# Designing a minibinder for a Microbacterium DUF2017 domain-containing protein

Target, possibly a single domain of the protein: MNDRIVLVPLARLEGRHLAGLVDEFVALLTDTASDANDPGLDRLTPEAYPDDAEASAEFSRATADDLLDRRAADARTVRAALQRFVDGEGEGEDLDPLDVVIDERELDAWLRTLTALRLVIATRLSVADGVDPHDHEDPRFGVYDWLGYRLDGLIEAADARDL

Starting binder: SEEEVIEILDKIIEKLEKIFAKLLPSGTSPSFVPFARFLIALLREKKRKFEEARKSGSDDAEKELKELEKLLKQMKKFFERFAKRRR

Computed backbone of the complex, before any changes:
């Protein structure tokens, strides 16, 4: 069996920033004291049955915890691949390239994690201002657009896995 | 003063935005544009964090300013290399 890897060159600053975003995302998914009213988190945990409040609340908590655990596992897979950017802080210039090495089997974890990060960012901006999330001139969407660019590259790599 | 530092940072960010706007119509490098917008977004976020730390009297204000100054220095070197290639 041929194992394939994907090499993604990132500026050292990009890798460190992404690692920080993923760390914050893991904390959001696993913090029992987190704000349950976070609109980004609500979109990651679909509602169960609103007509049966007692049973629905208990079932929804158990199901939501399972889904959040699975998303956290994906995010930790991504975070592990970014550790070299954190370990190498202070080595070289922030804009110098360093490769992320991604196992082909981990690509789906990357796609889900970057997509979820973009959803959280867009939802928080939308709730705060009602701003069009496709306004590329608004600097608050700069990170959102950058994640989209990186996600597009990973989608292309995933497509290259064709049977 | 700290207010003067914030005004200087705003002017630098505005200059970088104008430089990027000039490059967009003449430049057709798709990878440059998302990276440039990422850098501007990061600068604005670091400026916002500095302003919050300063207003709250947080010990982190000096740390945030040092990180912002480091990023600006590296962006200046990056743009100097880019301007050299245009010549």
């Amino acid at each position: 069996m041929n194992d394939r890897i994907v090499l993604v060159p990132l500026a050292r600053l990009e890798g460190r920033h992404l690692a920080g975003l993923v760390d914050e995302f893991v904390a959001l998914l696993t913090d029992t004291a987190s704000d349950a009213n976070d609109p980004g988190l609500d979109r990651l945990t679909p509602e169960a049955y609103p007509d049966d409040a007692e049973a629905s609340a208990e079932f929804s908590r158990a199901t939501a915890d399972d889904l959040l655990d699975r998303r956290a596992a994906d995010a930790r897979t991504v975070r592990a691949a970014l550790q070299r950017f954190v370990d190498g802080e202070g080595e070289g210039e922030d804009l110098d390239p360093l490769d992320v090495v991604i196992d082909e089997r981990e690509l789906d974890a990357w796609l889900r994690t970057l997509t979820a990060l973009r959803l959280v960012i867009a939802t928080r901006l939308s709730v705060a201002d009602g701003v069009d999330p496709h306004d590329h001139e608004d600097p608050r969407f700069g990170v959102y657009d950058w994640l989209g660019y990186r996600l597009d590259g990973l989608i292309e790599a995933a497509d290259a896995r064709d049977l | 003063s700290e207010e003067e530092v914030i005004e200087i940072l705003d002017k630098i960010i505005e200059k970088l935005e104008k430089i990027f706007a000039k490059l967009l119509p003449s430049g057709t490098s798709p990878s440059f544009v998302p990276f440039a917008r990422f850098l501007i977004a990061l600068l604005r976020e670091k400026k916002r964090k500095f302003e919050e730390a300063r207003k709250s009297g947080s010990d982190d204000a000096e740390k945030e300013l040092k990180e912002l100054e480091k990023l600006l220095k590296q962006m200046k070197k990056f743009f100097e290399r880019f301007a050299k290639r245009r010549r």

Every structure and outcome here is a model's prediction of the interface, not an experimental finding.

## Trial 1

What do R37S, A41G and K46Y do to the starting binder, our first reference? In helix 2, R37 hydrogen-bonds to the backbone of target H136 and forms a salt bridge with target D145. A41 rests against target G142, and K46 has no steady partner.

Predicted affinity decreases, and the variant cannot be placed reliably. Serine lacks arginine's reach and charge, a plausible cause, though the substitutions are not tested separately.

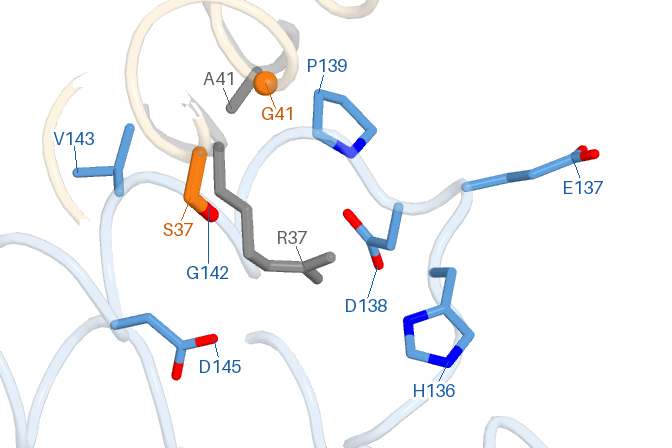
R37S and A41G near target H136, G142 and D145, with old side chains gray, new ones orange and target residues blue. Here and below, any dashes link polar atoms that lie close in one sampled model; only those that persist from model to model count as bonds in the text.

## Trial 2

How does the binder fare with F38L, Q74R and K77R? F38 lies against target E14, H17 and W146. From helix 3, Q74 hydrogen-bonds to the backbone of target D94, and K77 pairs with target E93.

By the model, it is less likely to bind, and its position is uncertain. Leucine may fill the space beside the target's rings less well than phenylalanine, but either arginine could also contribute.

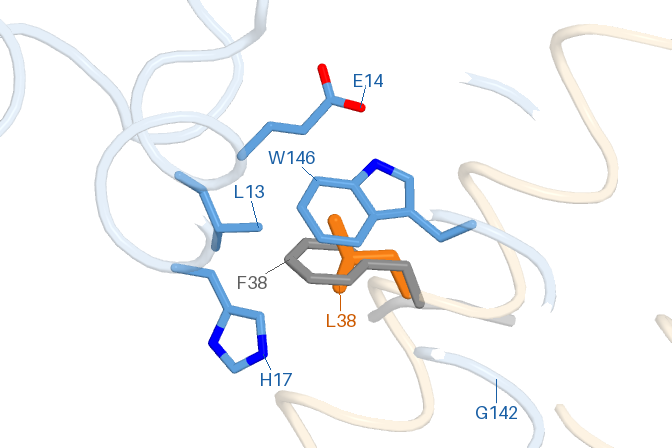
F38L among target L13, E14, H17 and W146.

## Trial 3

What follows from A41G, R44H and K47F, all in helix 2? A41 sits against target G142, R44 grazes target P139, and K47 makes no lasting contact.

Predicted affinity increases, making this the new reference. H44 packs against target P139 and R140, G41 only brushes the target, and F47 finds no partner. Binder E17 gains target P139 and binder R37 gains target G142, while binder S31 and F78 lose packing and Q74 loses its hydrogen bond. Smaller side chains may let helix 2 settle closer to the target.

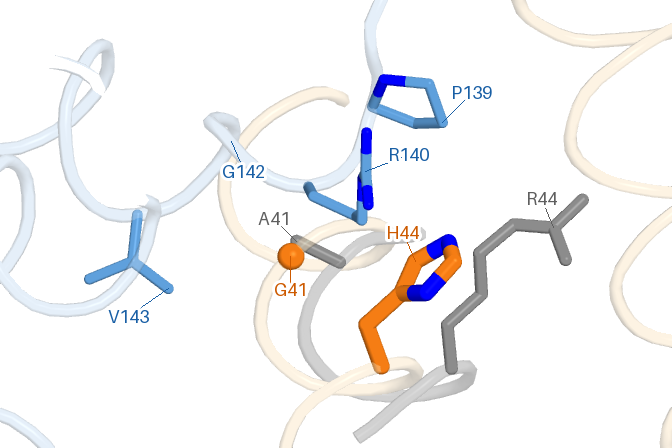
A41G and R44H beside target P139, R140, G142 and V143.

## Trial 4

What happens when E45K reverses a charge in helix 2? Binder E45 hydrogen-bonds to target H17.

The model rates binding less likely and finds no dependable arrangement. Lysine cannot accept a hydrogen bond, but its positive charge may also simply be unwelcome beside the histidine.

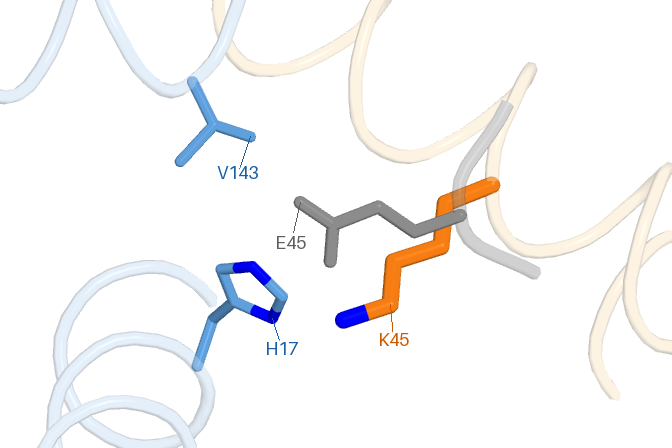
E45K near target H17 and V143.

## Trial 5

And if E45K comes together with R81H? The reference still has E45 bonded to target H17, while R81, in helix 3, just reaches target L95.

Predicted affinity decreases sharply, again without a trustworthy placement. The drop exceeds that for E45K alone, suggesting that histidine at 81 adds a cost, perhaps through its shorter reach.

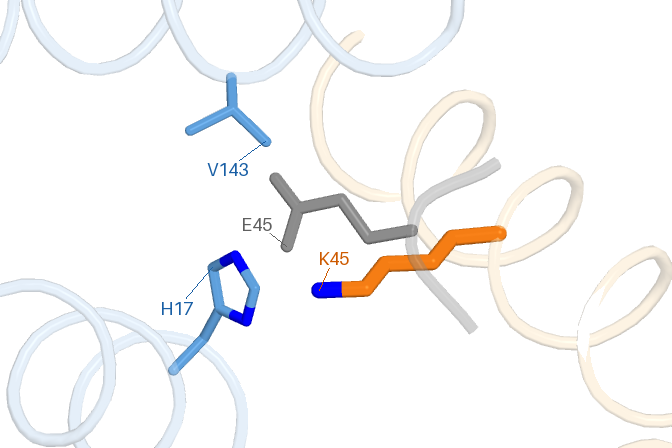
E45K shown with target H17 and V143.

## Trial 6

What is the effect of F38D and I40E? In the reference, F38 nestles among target L13, E14, H17 and W146, and I40 leans on target P139.

This variant is far less likely to bind, by the model, which cannot settle on a complex. Both substitutions put acids at hydrophobic contacts, where shedding water is probably costly. D38 might also repel target E14.

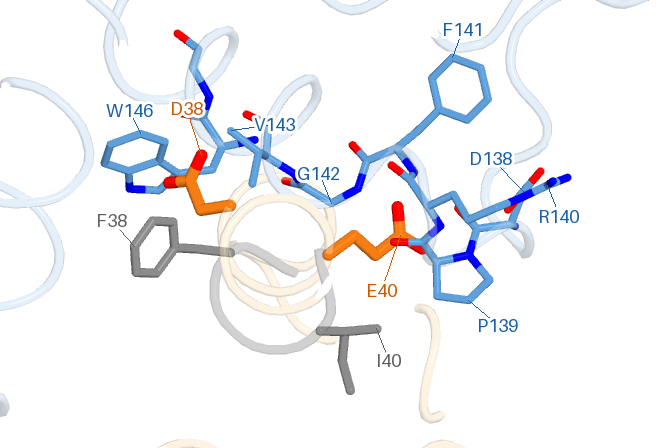
F38D and I40E, overlaid on the earlier design's pose, near target P139, G142 and W146.

## Trial 7

Where do R37Q and Q74R lead? R37 bonds to the backbone of target H136, lies along target G142 and pairs with target D145. Q74 touches target D94.

They bring a large decrease in predicted affinity, and the binding geometry is unresolved. Neutral glutamine cannot keep the salt bridge, a likely cost. However, Q74R also appears in trial 2's setback and may share the blame.

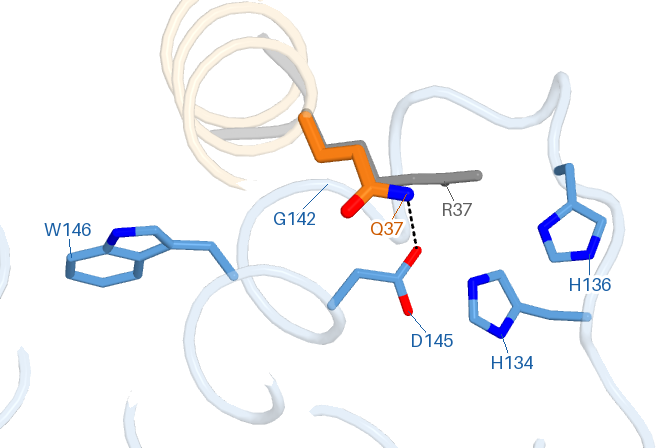
R37Q beside target H136, G142 and D145.

## Trial 8

How do P34A and E45I affect helix 2? P34 packs against target Y149, and E45 has its hydrogen bond to target H17.

The model finds the binder more likely to bind, and both substitutions are kept. A34 retains the contact with target Y149, I45 lightly touches target H17 and V143, and binder R48 gains a salt bridge to target D129. Alanine may steady the helix, and isoleucine may suit the nearby valine. The hydrogen bond at 45 appears dispensable, pointing to lysine itself as the problem in trial 4.

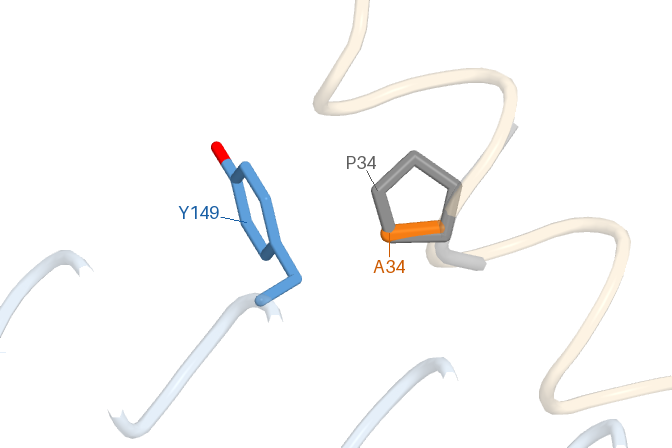
P34A next to target Y149.

## Trial 9

What comes of F38K, L42R and Q74G? F38 and L42 both press on target L13 and H17, with F38 also reaching target E14 and W146. Q74 rests on target D94.

Binding becomes far less likely, by the model, and no convincing pose emerges. Positive charges seem to suit this largely hydrophobic patch no better than an acid does, and glycine could also loosen helix 3.

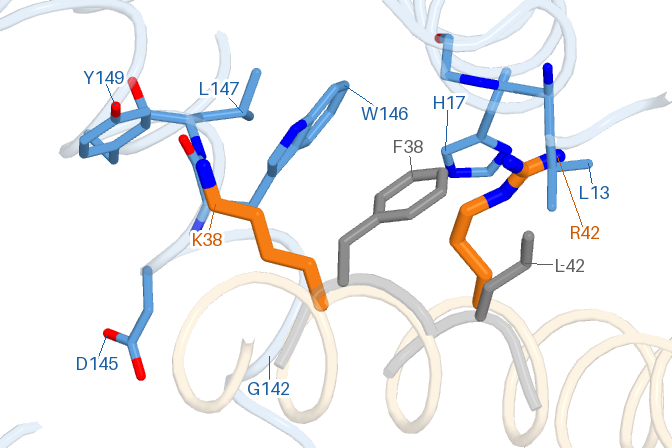
F38K and L42R, overlaid on the earlier design's pose, near target L13, E14, H17 and W146.

## Trial 10

What do L39M, L71D and R81K change? Binder L39 and L71 each skim target L13, and R81 skims target L95.

Predicted affinity decreases. Yet M39 packs on target L13, D71 hydrogen-bonds to target H17, and K81 pairs with target E93. Binder K49 and K70 also gain salt bridges, while F38 loses target L13 and Q74 loses target D94. The new polar contacts may not repay the disturbed packing and the cost of an acid replacing leucine.

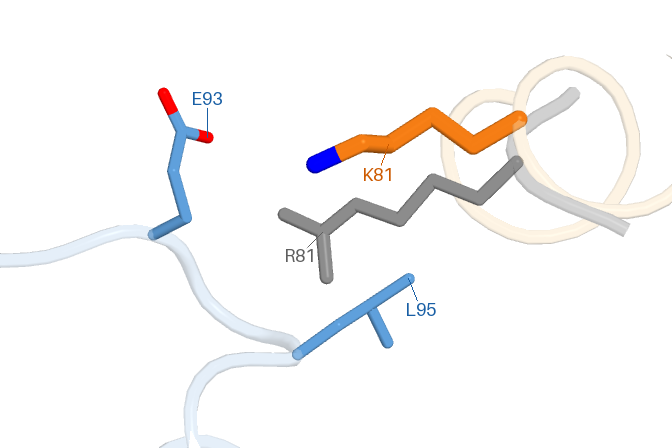
R81K near target E93 and L95, with the old binder overlaid on the new pose.

## Trial 11

How do R37S and L65K play out? In the current reference, R37 lies against target G142 and D145, while L65, in helix 3, has no regular target contact.

The pair leaves the binder less likely to bind, by the model. S37 keeps target G142 but loses D145, and K65 stays off the interface. This fits a preference for arginine at 37, although K65 might affect the binder's fold.

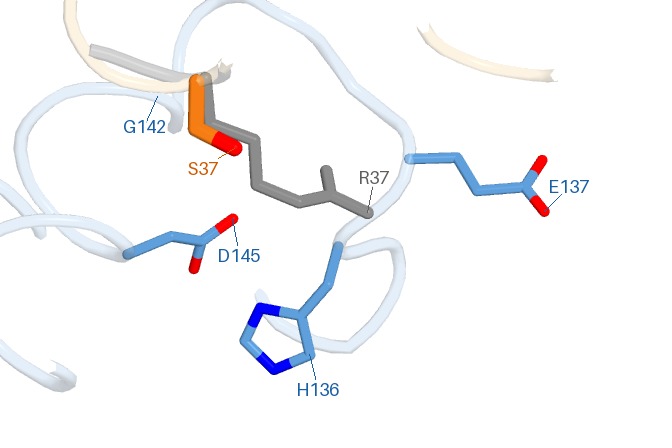
R37S near target H136, G142 and D145.

## Trial 12

What does P25R do on its own? P25, in helix 1, has no consistent contact with the target.

Predicted affinity increases, and R25 joins the reference. It forms a salt bridge with target E137, while binder L24 now packs on that glutamate and binder F20 on target P139. A long, positive side chain probably helps draw helix 1 toward this acidic loop.

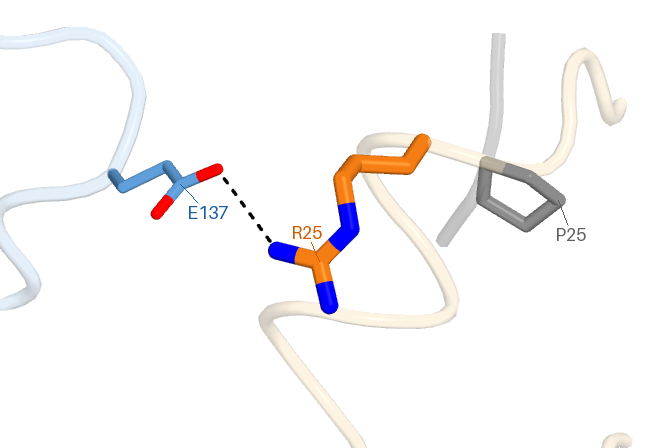
P25R and target E137.

## Trial 13

What about A21Q, F35M and Q74A, spread across the helices? A21 has no steady partner, F35 packs against target A11, E14 and L95, and Q74 meets target D94.

Together they make binding more likely, by the model, and become part of the reference. Q21 hydrogen-bonds to the backbone of target E137, M35 keeps only target E14, and A74 barely reaches the target. Binder R81 settles onto target L95, while binder E17 leaves target P139. The added hold on the loop may explain the gain, but no substitution is isolated.

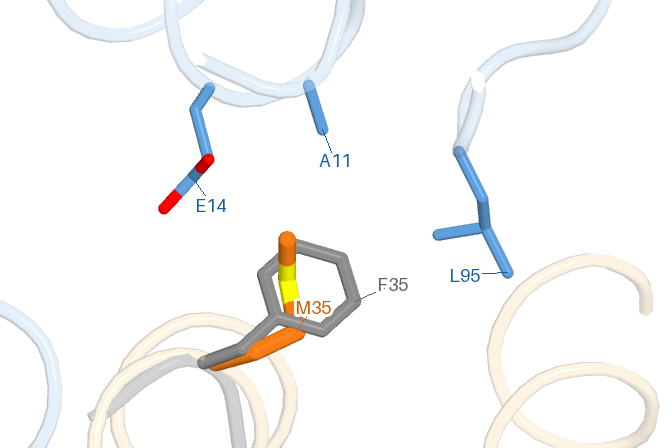
F35M beside target A11, E14 and L95.

## Trial 14

How does the design respond to F78K? F78, in helix 3, makes only glancing contact with target L95.

Predicted affinity decreases steeply. K78 and binder L39 now pack on target L95, and binder F38 gains target V143, but Q21 loses its hydrogen bond and R81 its packing. These contacts hardly explain so large a drop; phenylalanine may support the binder's own helix packing.

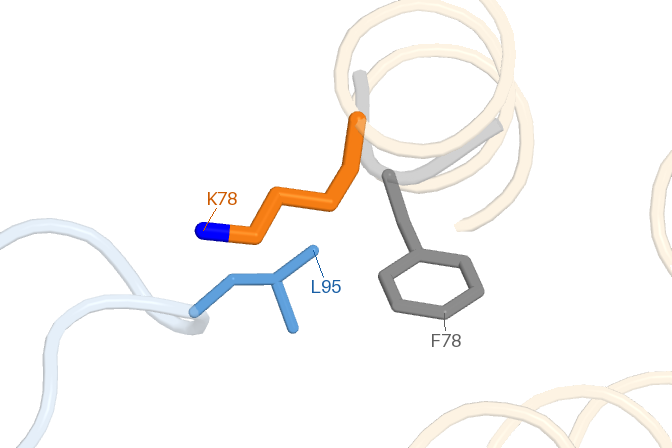
F78K next to target L95.

## Trial 15

What results from K18P, S31G and K76I? K18 in helix 1 and K76 in helix 3 lack steady target contacts, and S31 in helix 2 brushes target Y149.

The model judges this variant less likely to bind. P18 and I76 stay off the interface, G31 still brushes target Y149, and binder P30 now packs there. Q21 loses its hydrogen bond to target E137, possibly because proline distorts helix 1.

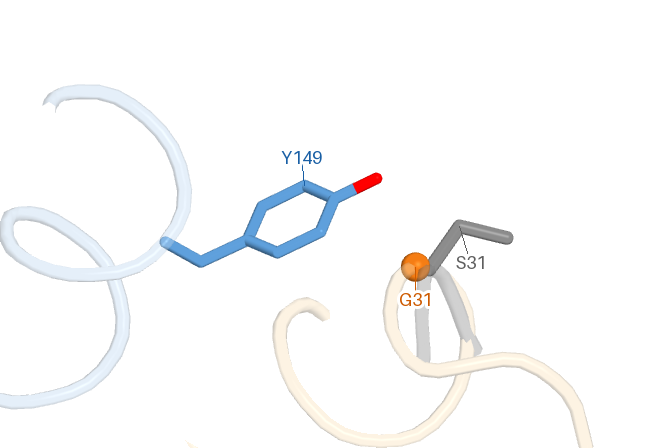
S31G near target Y149.

## The resulting design

The best design is the reference from trial 13, carrying A21Q, P25R, P34A, F35M, A41G, R44H, E45I, K47F and Q74A. By the model, it is far more likely to bind than the starting binder, and its interface is confidently predicted.

Final binder: SEEEVIEILDKIIEKLEKIFQKLLRSGTSPSFVAMARFLIGLLHIKFRKFEEARKSGSDDAEKELKELEKLLKAMKKFFERFAKRRR

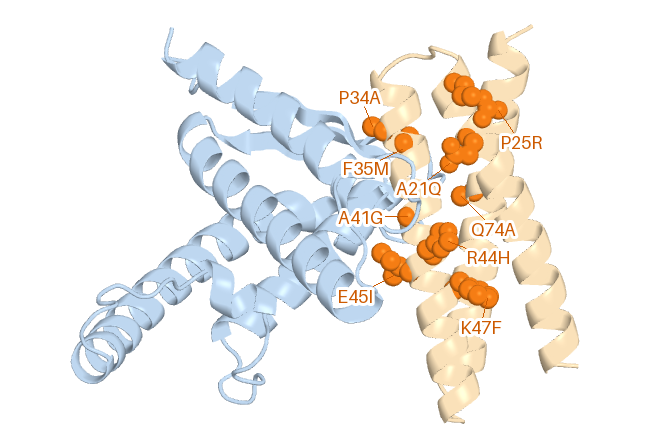
The final complex, with the target pale blue, the binder pale orange and side chains that differ from the start as orange spheres.

## What this target wants from a binder

The predictions favor an interface centred on binder helix 2. They favor an aromatic F38 and a hydrophobic L42 against target L13 and H17, with F38 also covering target E14 and W146. Arginine at 37 suits target D145 and the H136 backbone, while I40 and H44 supply nonpolar and ring surfaces for target P139. Small residues fit at 34 and 41, and methionine at 35, though each arrives with other substitutions.

Helix 1 adds a hold on target E137 through a hydrogen-bond donor, Q21, and a hydrophobic L24. Arginine at 25 raises predicted affinity, although its salt bridge is not among the final design's steady contacts. In helix 3, long basic side chains at 77 and 81 meet target E93 and L95.

The clearest substitutions to avoid are E45K and F78K, each of which lowers predicted affinity alone. Combined substitutions also argue against charges at 38, 40 and 42, shorter residues at 37, and proline within helix 1.